A phenylalanine on one helix of TusB, a sulfurtransferase complex subunit from an unclassified Nitrospirota bacterium, marked the binding site, with hydrophobic residues and arginines as its neighbours.

Target sequence: MRKVLYILSKGPAPLSDVLLPKEASPGKDISFLLIQDAVSLEQVPGAQTYALVDDVRARNVRTRFPTVSYRDMLRMIFDADAVIAL

Starting minibinder, 93 residues: SPSDRPGKLPARMVNLDPKTVFDLLKFEDGTAELWLFVVEDEEELEKLAADAENPDPDKPYEPPSGEGVKVAELPPGEVSEHPGEIEFIVINQ

This is the structural model for those sequences.
């Protein structure tokens, strides 16, 4: 199982669908981490999405996603087989 | 300063807006650190992004200029020996 982590840093702005994963990605375990302005996103493809708590608090926004610390972010990056920053 | 001891830079994430850099560091004792820098100089940011696309594994670590904060660390044994591959894709160009 290949673990892929997408780190999204931009808020509601046009995103290219070419850069985002398709739902049917056999053999891949895909997760999203929302940082900076992306913590305000409400719609993200995939079931494993997390928001960086520091950025949620700094922007005083509500998120429906579970939150993670910078320490969790560091662990997620090292646990992944590939990290794609958008 | 993350330049005070020998370490490797497995990954660097450069954001052009906001102008920030995340440095992922791994040290010989197995400690991993995550640093966040605010880098106002666009010419520096562009060079850091270009260098990250063609890293020199023999080059000693040089932090970005500007203020840096260590936002996280993990002790030895909590991370893999082989950090994941980071693909640098900038949407705000």
């Amino acid at each position: 199982m290949r673990k892929v982590l997408y780190i999204l840093s931009k808020g509601p702005a046009p995103l290219s669908d070419v850069l985002l994963p398709k739902e049917a990605s056999p053999g891949k375990d895909i997760s999203f981490l929302l940082i900076q302005d992306a913590v305000s996103l409400e719609q993200v493809p995939g079931a494993q999405t997390y928001a960086l708590v520091d950025d949620v608090r700094a922007r005083n926004v509500r998120t429906r996603f579970p939150t993670v610390s910078y320490r969790d972010m560091l662990r997620m990056i090292f646990d992944a087989d590939a990290v794609i920053a958008l | 300063s993350p330049s005070d001891r020998p370490g490797k830079l497995p990954a660097r994430m450069v954001n052009l807006d906001p102008k920030t850099v995340f440095d992922l560091l791994k040290f010989e004792d197995g400690t991993a650190e995550l640093w966040l820098f605010v880098v106002e100089d666009e010419e520096e940011l562009e060079k850091l992004a270009a260098d990250a696309e063609n890293p020199d594994p023999d080059k000693p670590y040089e932090p970005p200029s500007g203020e840096g904060v260590k936002v996280a660390e993990l002790p030895p044994g909590e991370v893999s020996e082989h950090p994941g591959e980071i693909e640098f894709i900038v949407i705000n160009q």

That residue, Phe78, shared the target helix with Tyr70, Arg71, Met73, Leu74, Arg75 and Ile77. Side chains from the binder's strands lay against this helix, while its fifth strand paired with the target backbone at Val83 and Ala85. All structures were computed, and each change in binding was a structure predictor's assessment of the interface rather than a measurement. Every edit was made to the binder, and each variant was built from and compared with the reference, the best design up to that point.

## Variant 1: position 34

Leucine 34 to phenylalanine gave a much poorer predicted binder. On the third strand, the leucine had rested against target Met73 and Leu74. The ring kept both and reached target Tyr70, but binder Asn15 lost its hydrogen bond to target Gln36. The added bulk may have shifted the sheet enough to disturb that bond.

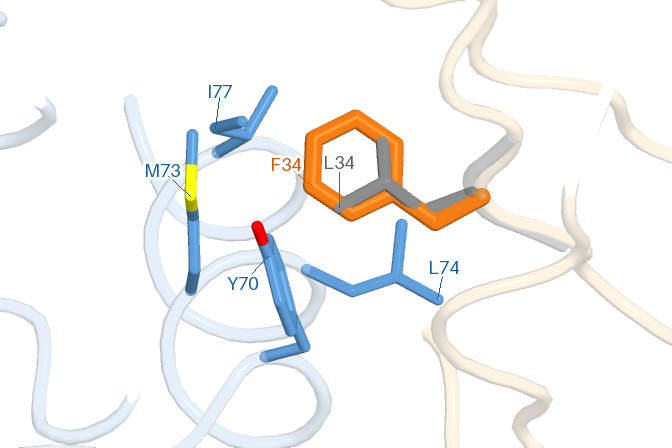
Leucine 34 (gray) to phenylalanine (orange), with target Tyr70, Met73, Leu74 and Ile77 in blue. Throughout, dashed lines are the polar contacts of just the one model drawn; the text goes by what most predictions agree on, which may be fewer bonds.

## Variant 2: positions 36 and 87

With leucine 36 to glycine and glutamate 87 to alanine, predicted affinity was far lower. Binder Leu36 had only grazed target Tyr70, and Glu87 had paired with target Val83 through its backbone. The variant could not be placed reliably. Glycine often destabilizes strands, but the two effects were not separated.

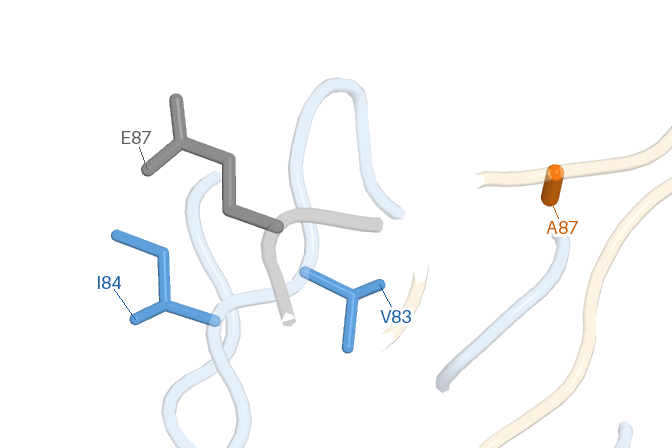
Glutamate 87 to alanine, overlaid on the reference pose beside target Val83 and Ile84.

## Variant 3: positions 22 and 26

Phenylalanine 22 to glutamate with lysine 26 to aspartate was predicted to be strongly deleterious. On the binder's second strand, Phe22 had nestled against target Ile35 and Tyr70, while Lys26 brushed target Phe78. No dependable complex emerged, plausibly because a carboxylate suited the hydrophobic patch poorly, though the aspartate may have contributed.

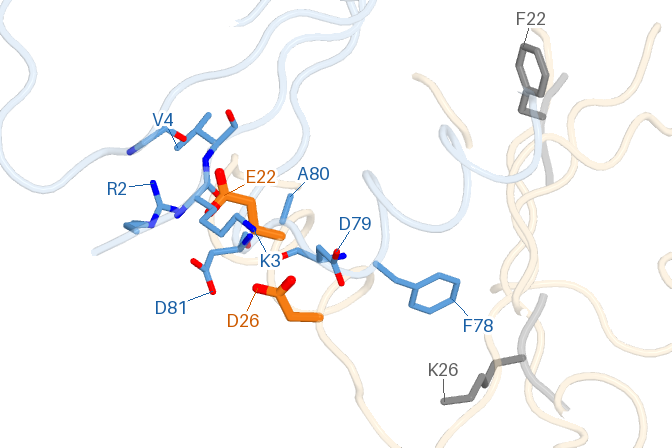
Phenylalanine 22 to glutamate and lysine 26 to aspartate, overlaid on the reference pose, with target residues including Arg2, Phe78 and Asp79.

## Variant 4: position 13

Methionine 13 to glutamate was expected to make a much weaker binder. From the first strand, the methionine had contacted target Ile7 and Ala85; after the edit, the binding mode was uncertain. Burying a charge against these nonpolar residues was the likely cost.

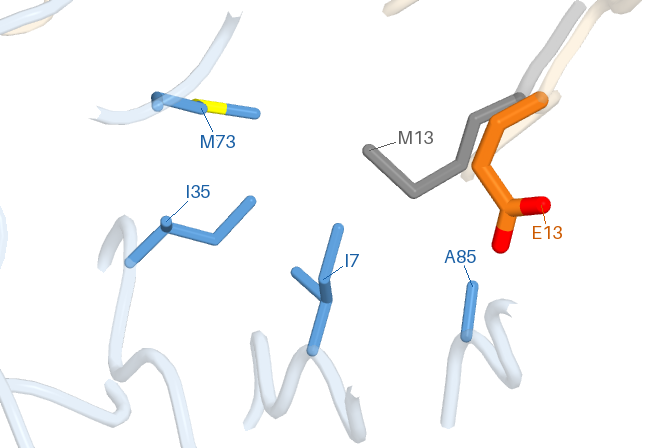
Methionine 13 to glutamate, superposed on the reference among target Ile7, Ile35, Met73 and Ala85.

## Variant 5: position 74

Leucine 74 to tyrosine lowered predicted affinity sharply. This fourth-strand leucine had fitted against the target's own Leu74 and its Arg71 and Arg75. The tyrosine variant found no convincing placement, suggesting that a large, rigid ring fitted poorly there.

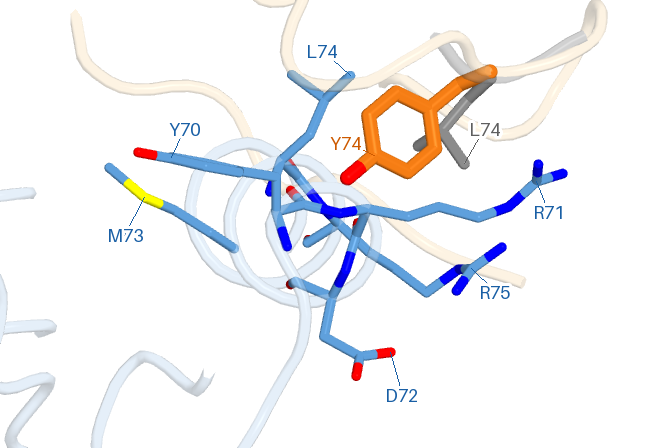
Leucine 74 to tyrosine, overlaid on the reference pose near target Arg71, Leu74 and Arg75.

## Variant 6: positions 74 and 89

Leucine 74 to glutamate plus isoleucine 89 to phenylalanine made a far poorer predicted binder. Binder Glu74 still touched target Arg71 and Leu74 and formed salt bridges with Arg71 and Arg75. However, binder Glu78 lost its own bridge to Arg71, and binder Leu34 came away from target Leu74. On the fifth strand, Ile89's backbone hydrogen bond to target Ala85 gave way to a glancing contact. The new charge pairs apparently could not repay these losses.

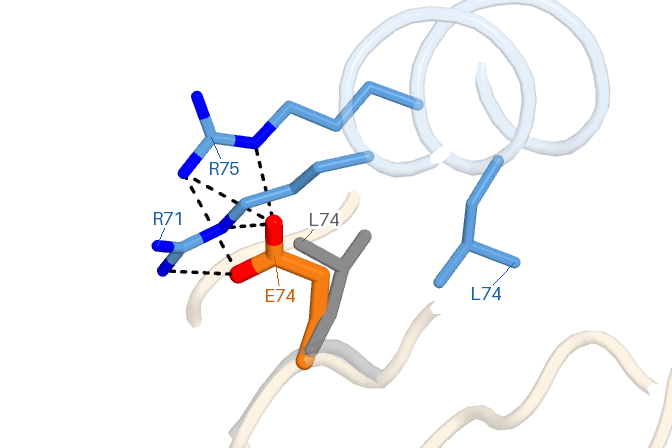
Leucine 74 to glutamate, with target Arg71, Leu74 and Arg75.

## Variant 7: positions 20 and 80

Threonine 20 to tyrosine with serine 80 to tryptophan was predicted to be highly deleterious. The second-strand threonine had hydrogen-bonded to target Gln36, and the loop serine had skimmed target Phe78. With both enlarged, the complex was unresolved, and either ring might have crowded the interface.

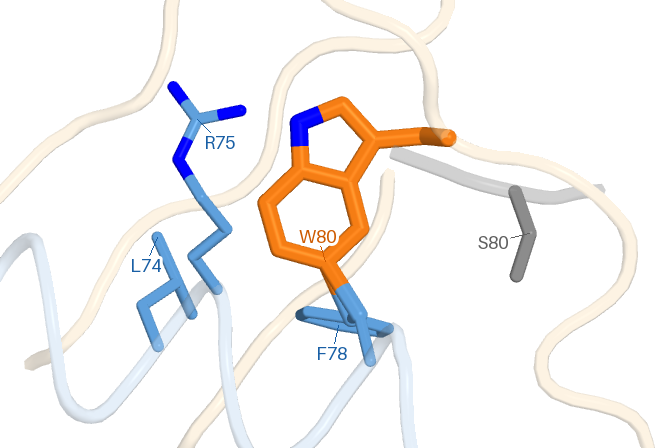
Serine 80 to tryptophan, with target Leu74, Arg75 and Phe78.

## Variant 8: position 78

After glutamate 78 to tyrosine, predicted affinity was much lower. The loop glutamate had formed salt bridges with target Arg71 and Arg75, which a neutral ring could not supply. The binder's position became uncertain, consistent with that charge pairing helping to anchor it.

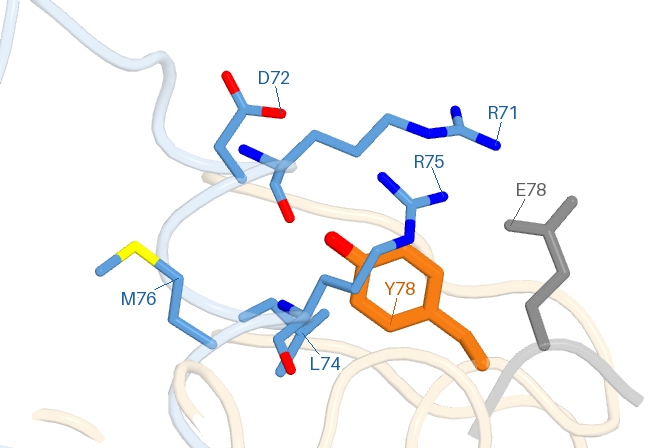
Glutamate 78 to tyrosine, superposed on the reference near target Arg71 and Arg75.

## Variant 9: position 34

Leucine 34 to valine was expected to give a far weaker binder. No reliable arrangement was found, perhaps because the shorter side chain could not reach target Met73 and Leu74 as leucine had. Together with the phenylalanine result, this suggested a narrow tolerance for size and shape.

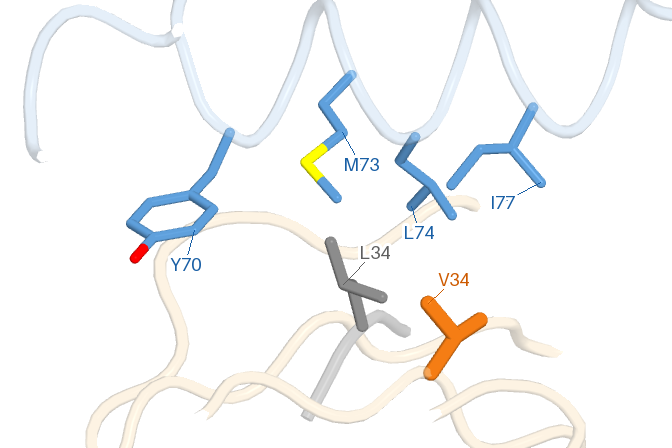
Leucine 34 to valine, with target Tyr70, Met73, Leu74 and Ile77.

## Variant 10: positions 24 and 74

Leucine 24 to methionine and leucine 74 to phenylalanine yielded a much poorer predicted binder. Binder Leu24 had met target Leu74 and Phe78, and binder Leu74 had lain along the same helix. The new contacts could not be established. The result resembled that of tyrosine at position 74, but the methionine's share was unknown.

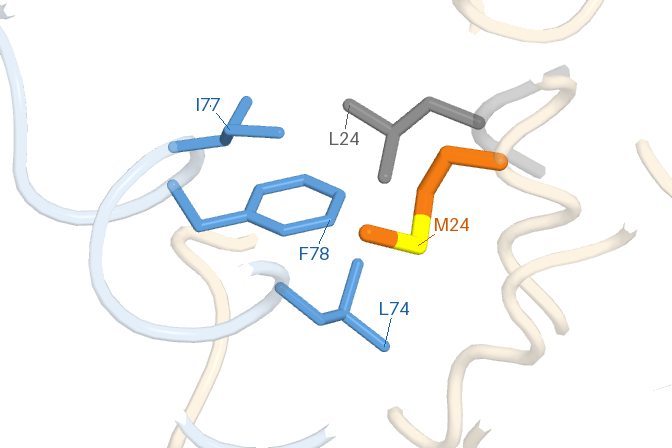
Leucine 24 to methionine, overlaid on the reference pose beside target Leu74, Ile77 and Phe78.

## Variant 11: position 22

Phenylalanine 22 to lysine was predicted to be severely deleterious. Without the ring against target Ile35 and Tyr70, the binder had no well-defined placement. Variants with either charge here had now fared badly, pointing to a need for hydrophobic packing.

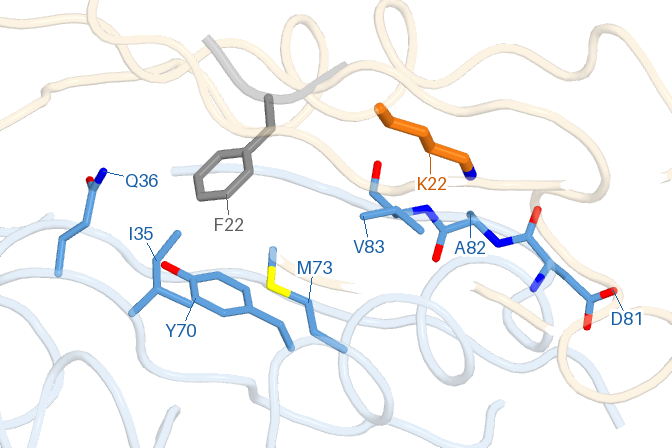
Phenylalanine 22 to lysine, superposed on the reference, with target residues including Ile35, Tyr70 and Met73.

## Variant 12: position 75

Proline 75 to leucine left predicted affinity far lower. The loop proline had made only slight contact with target Arg71, so contacts did not explain why the variant lacked a trustworthy pose. Its rigidity may have shaped the backbone between binder Leu74 and Glu78.

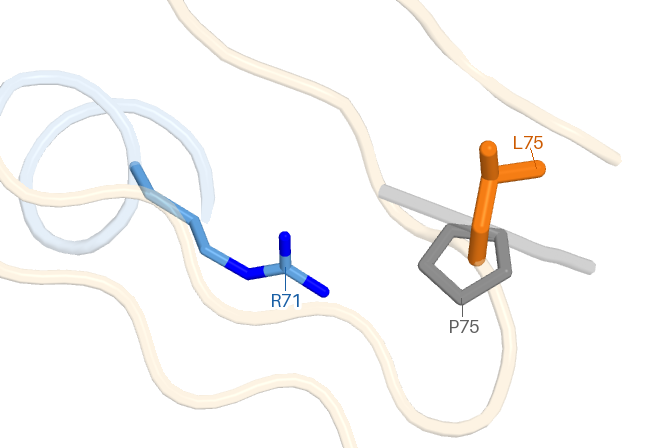
Proline 75 to leucine, overlaid on the reference pose beside target Arg71.

## Variant 13: position 24

Leucine 24 to alanine was predicted to be beneficial, and this variant became the reference. The second-strand leucine had touched target Leu74 and Phe78, whereas alanine touched Ile77 and Phe78. A methyl group may have let the sheet settle more comfortably against these bulky helix residues while keeping the contact nonpolar.

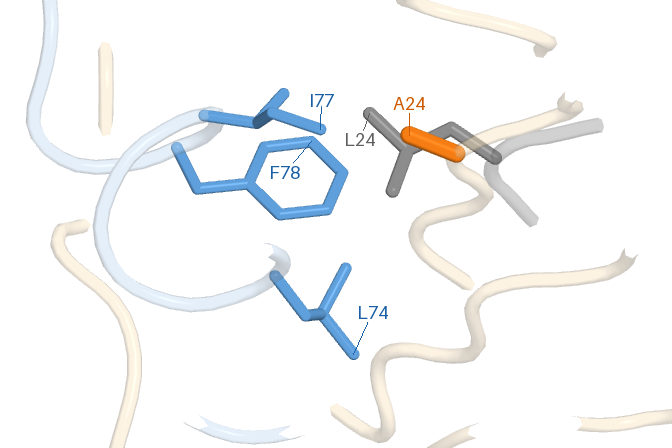
Leucine 24 to alanine, with target Leu74, Ile77 and Phe78.

## Variant 14: positions 24 and 88

Alanine 24 to arginine with phenylalanine 88 to methionine was expected to produce a much weaker binder. The alanine had sat against target Ile77 and Phe78, and the fifth-strand phenylalanine against target Val83. No credible complex was obtained. A long, charged side chain probably suited the alanine's niche poorly, although losing the ring could also have mattered.

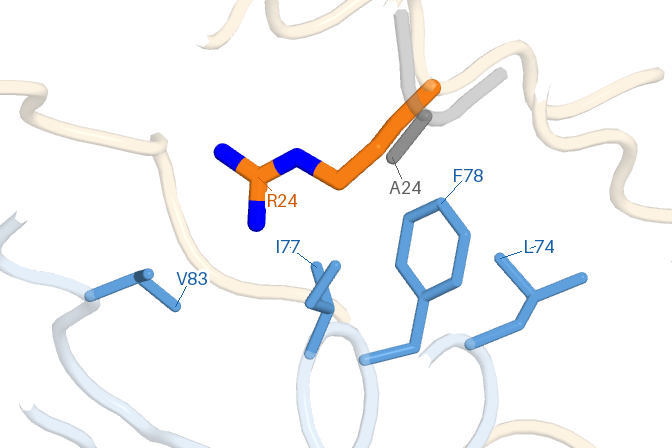
Alanine 24 to arginine, superposed on the reference among target Leu74, Ile77, Phe78 and Val83.

## Variant 15: positions 18 and 43

Proline 18 to glutamate and glutamate 43 to alanine gave a better predicted binder, and both joined Ala24 in the reference. The loop proline had leaned on target Gln36; Glu18 instead formed a salt bridge with target Arg59, despite the like charge of target Asp37 nearby. Binder Glu87 also gained a backbone hydrogen bond to target Asp81. Position 43, in the binder's helix, made no lasting target contact before or after, so the salt bridge was the likelier explanation, though neither edit was tested alone.

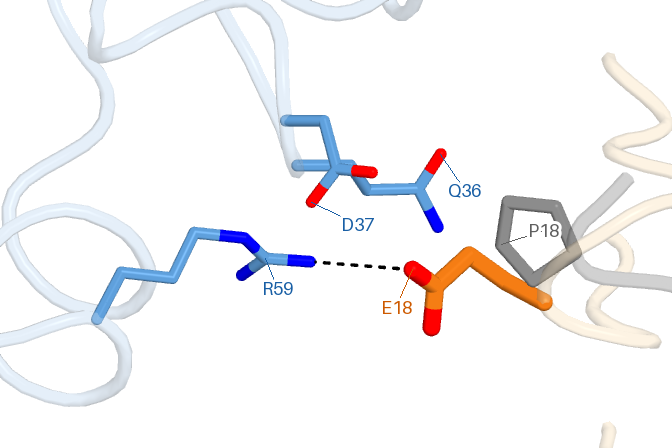
Proline 18 to glutamate, with target Gln36, Asp37 and Arg59.

## Variant 16: position 17

Aspartate 17 to glutamate was predicted to be about neutral and was not kept. The loop aspartate had lightly touched target Lys10, while the longer glutamate approached target Asp37. Any repulsion seemed to matter little, perhaps because water screened the charges.

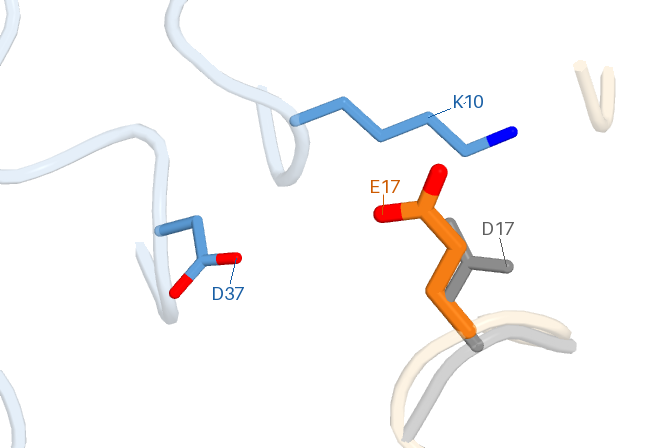
Aspartate 17 to glutamate, with target Lys10 and Asp37.

## Variant 17: positions 22 and 74

With phenylalanine 22 to tryptophan and leucine 74 to glutamine, predicted affinity was lower. Binder Trp22 kept the reference's contacts with target Ile35, Tyr70 and Met73. Binder Gln74 still met target Arg71 and Leu74 and hydrogen-bonded to the Arg71 backbone, but no longer lay against Arg75. Binder Glu18 lost its bridge to target Arg59, and binder Leu34 and Ala72 parted from target Tyr70 and Arg71, respectively. Either edit could have nudged the sheet out of place.

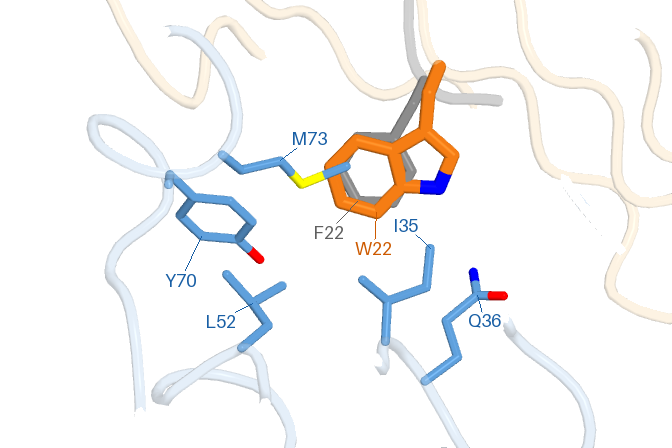
Phenylalanine 22 to tryptophan, with target residues including Ile35, Tyr70 and Met73.

## Variant 18: position 20

Threonine 20 to arginine made a poorer predicted binder. The threonine's hydrogen bond to target Gln36 was replaced by a marginal contact. A short hydroxyl side chain was probably better placed for that amide than a long, flexible one.

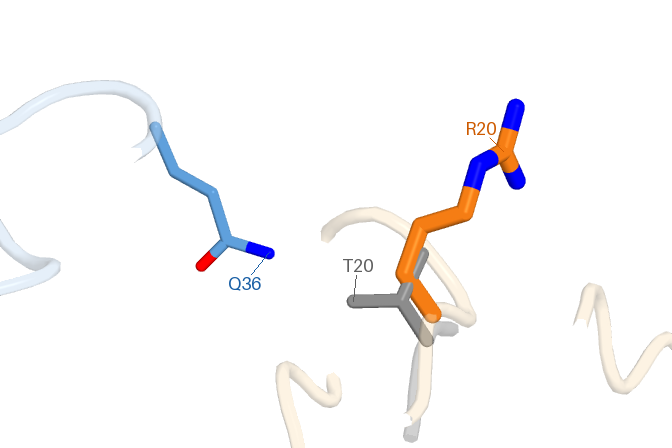
Threonine 20 to arginine, with target Gln36.

## The resulting design

The best design was variant 15, carrying proline 18 to glutamate, leucine 24 to alanine and glutamate 43 to alanine. It was expected to be a much stronger binder than the starting design, and its interface was predicted with confidence.

Final sequence: SPSDRPGKLPARMVNLDEKTVFDALKFEDGTAELWLFVVEDEAELEKLAADAENPDPDKPYEPPSGEGVKVAELPPGEVSEHPGEIEFIVINQ

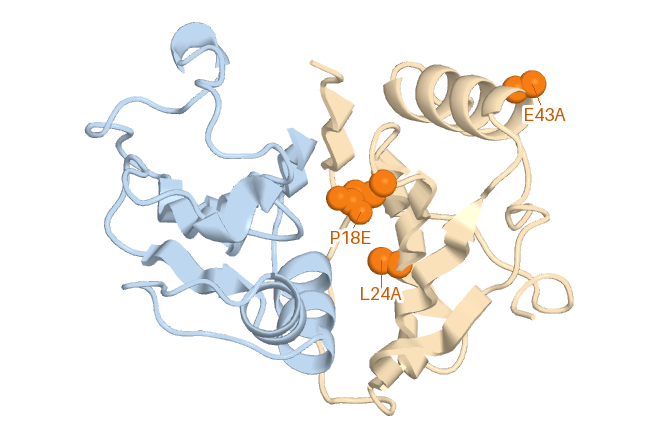
The final complex, with the target pale blue, the binder pale orange and the side chains that differ from the start as orange spheres.

## What the predictions favored

Against the target's Tyr70 to Phe78 helix and its neighbours, the predictions favored a closely fitted nonpolar face on the binder: methionine at 13, phenylalanine at 22, a small alanine at 24, and leucines at 34 and 74. Around it, they favored binder Glu78 opposite target Arg71 and Arg75, a short hydrogen-bonding threonine at 20 for target Gln36, and probably glutamate at 18 for target Arg59. Binder Glu87, Ile89 and Ile91 completed the interface through backbone pairing with target Asp81, Val83 and Ala85.

The predictions argued against charge at binder positions 13 and 22, a larger or smaller side chain at 34, an aromatic ring at 74, a long side chain at 20, and the loss of Pro75 or Glu78. Paired edits also cast doubt on long side chains at 24 and polar ones at 74. Variants that gained a salt bridge or hydrogen bond while giving up existing packing were disfavored.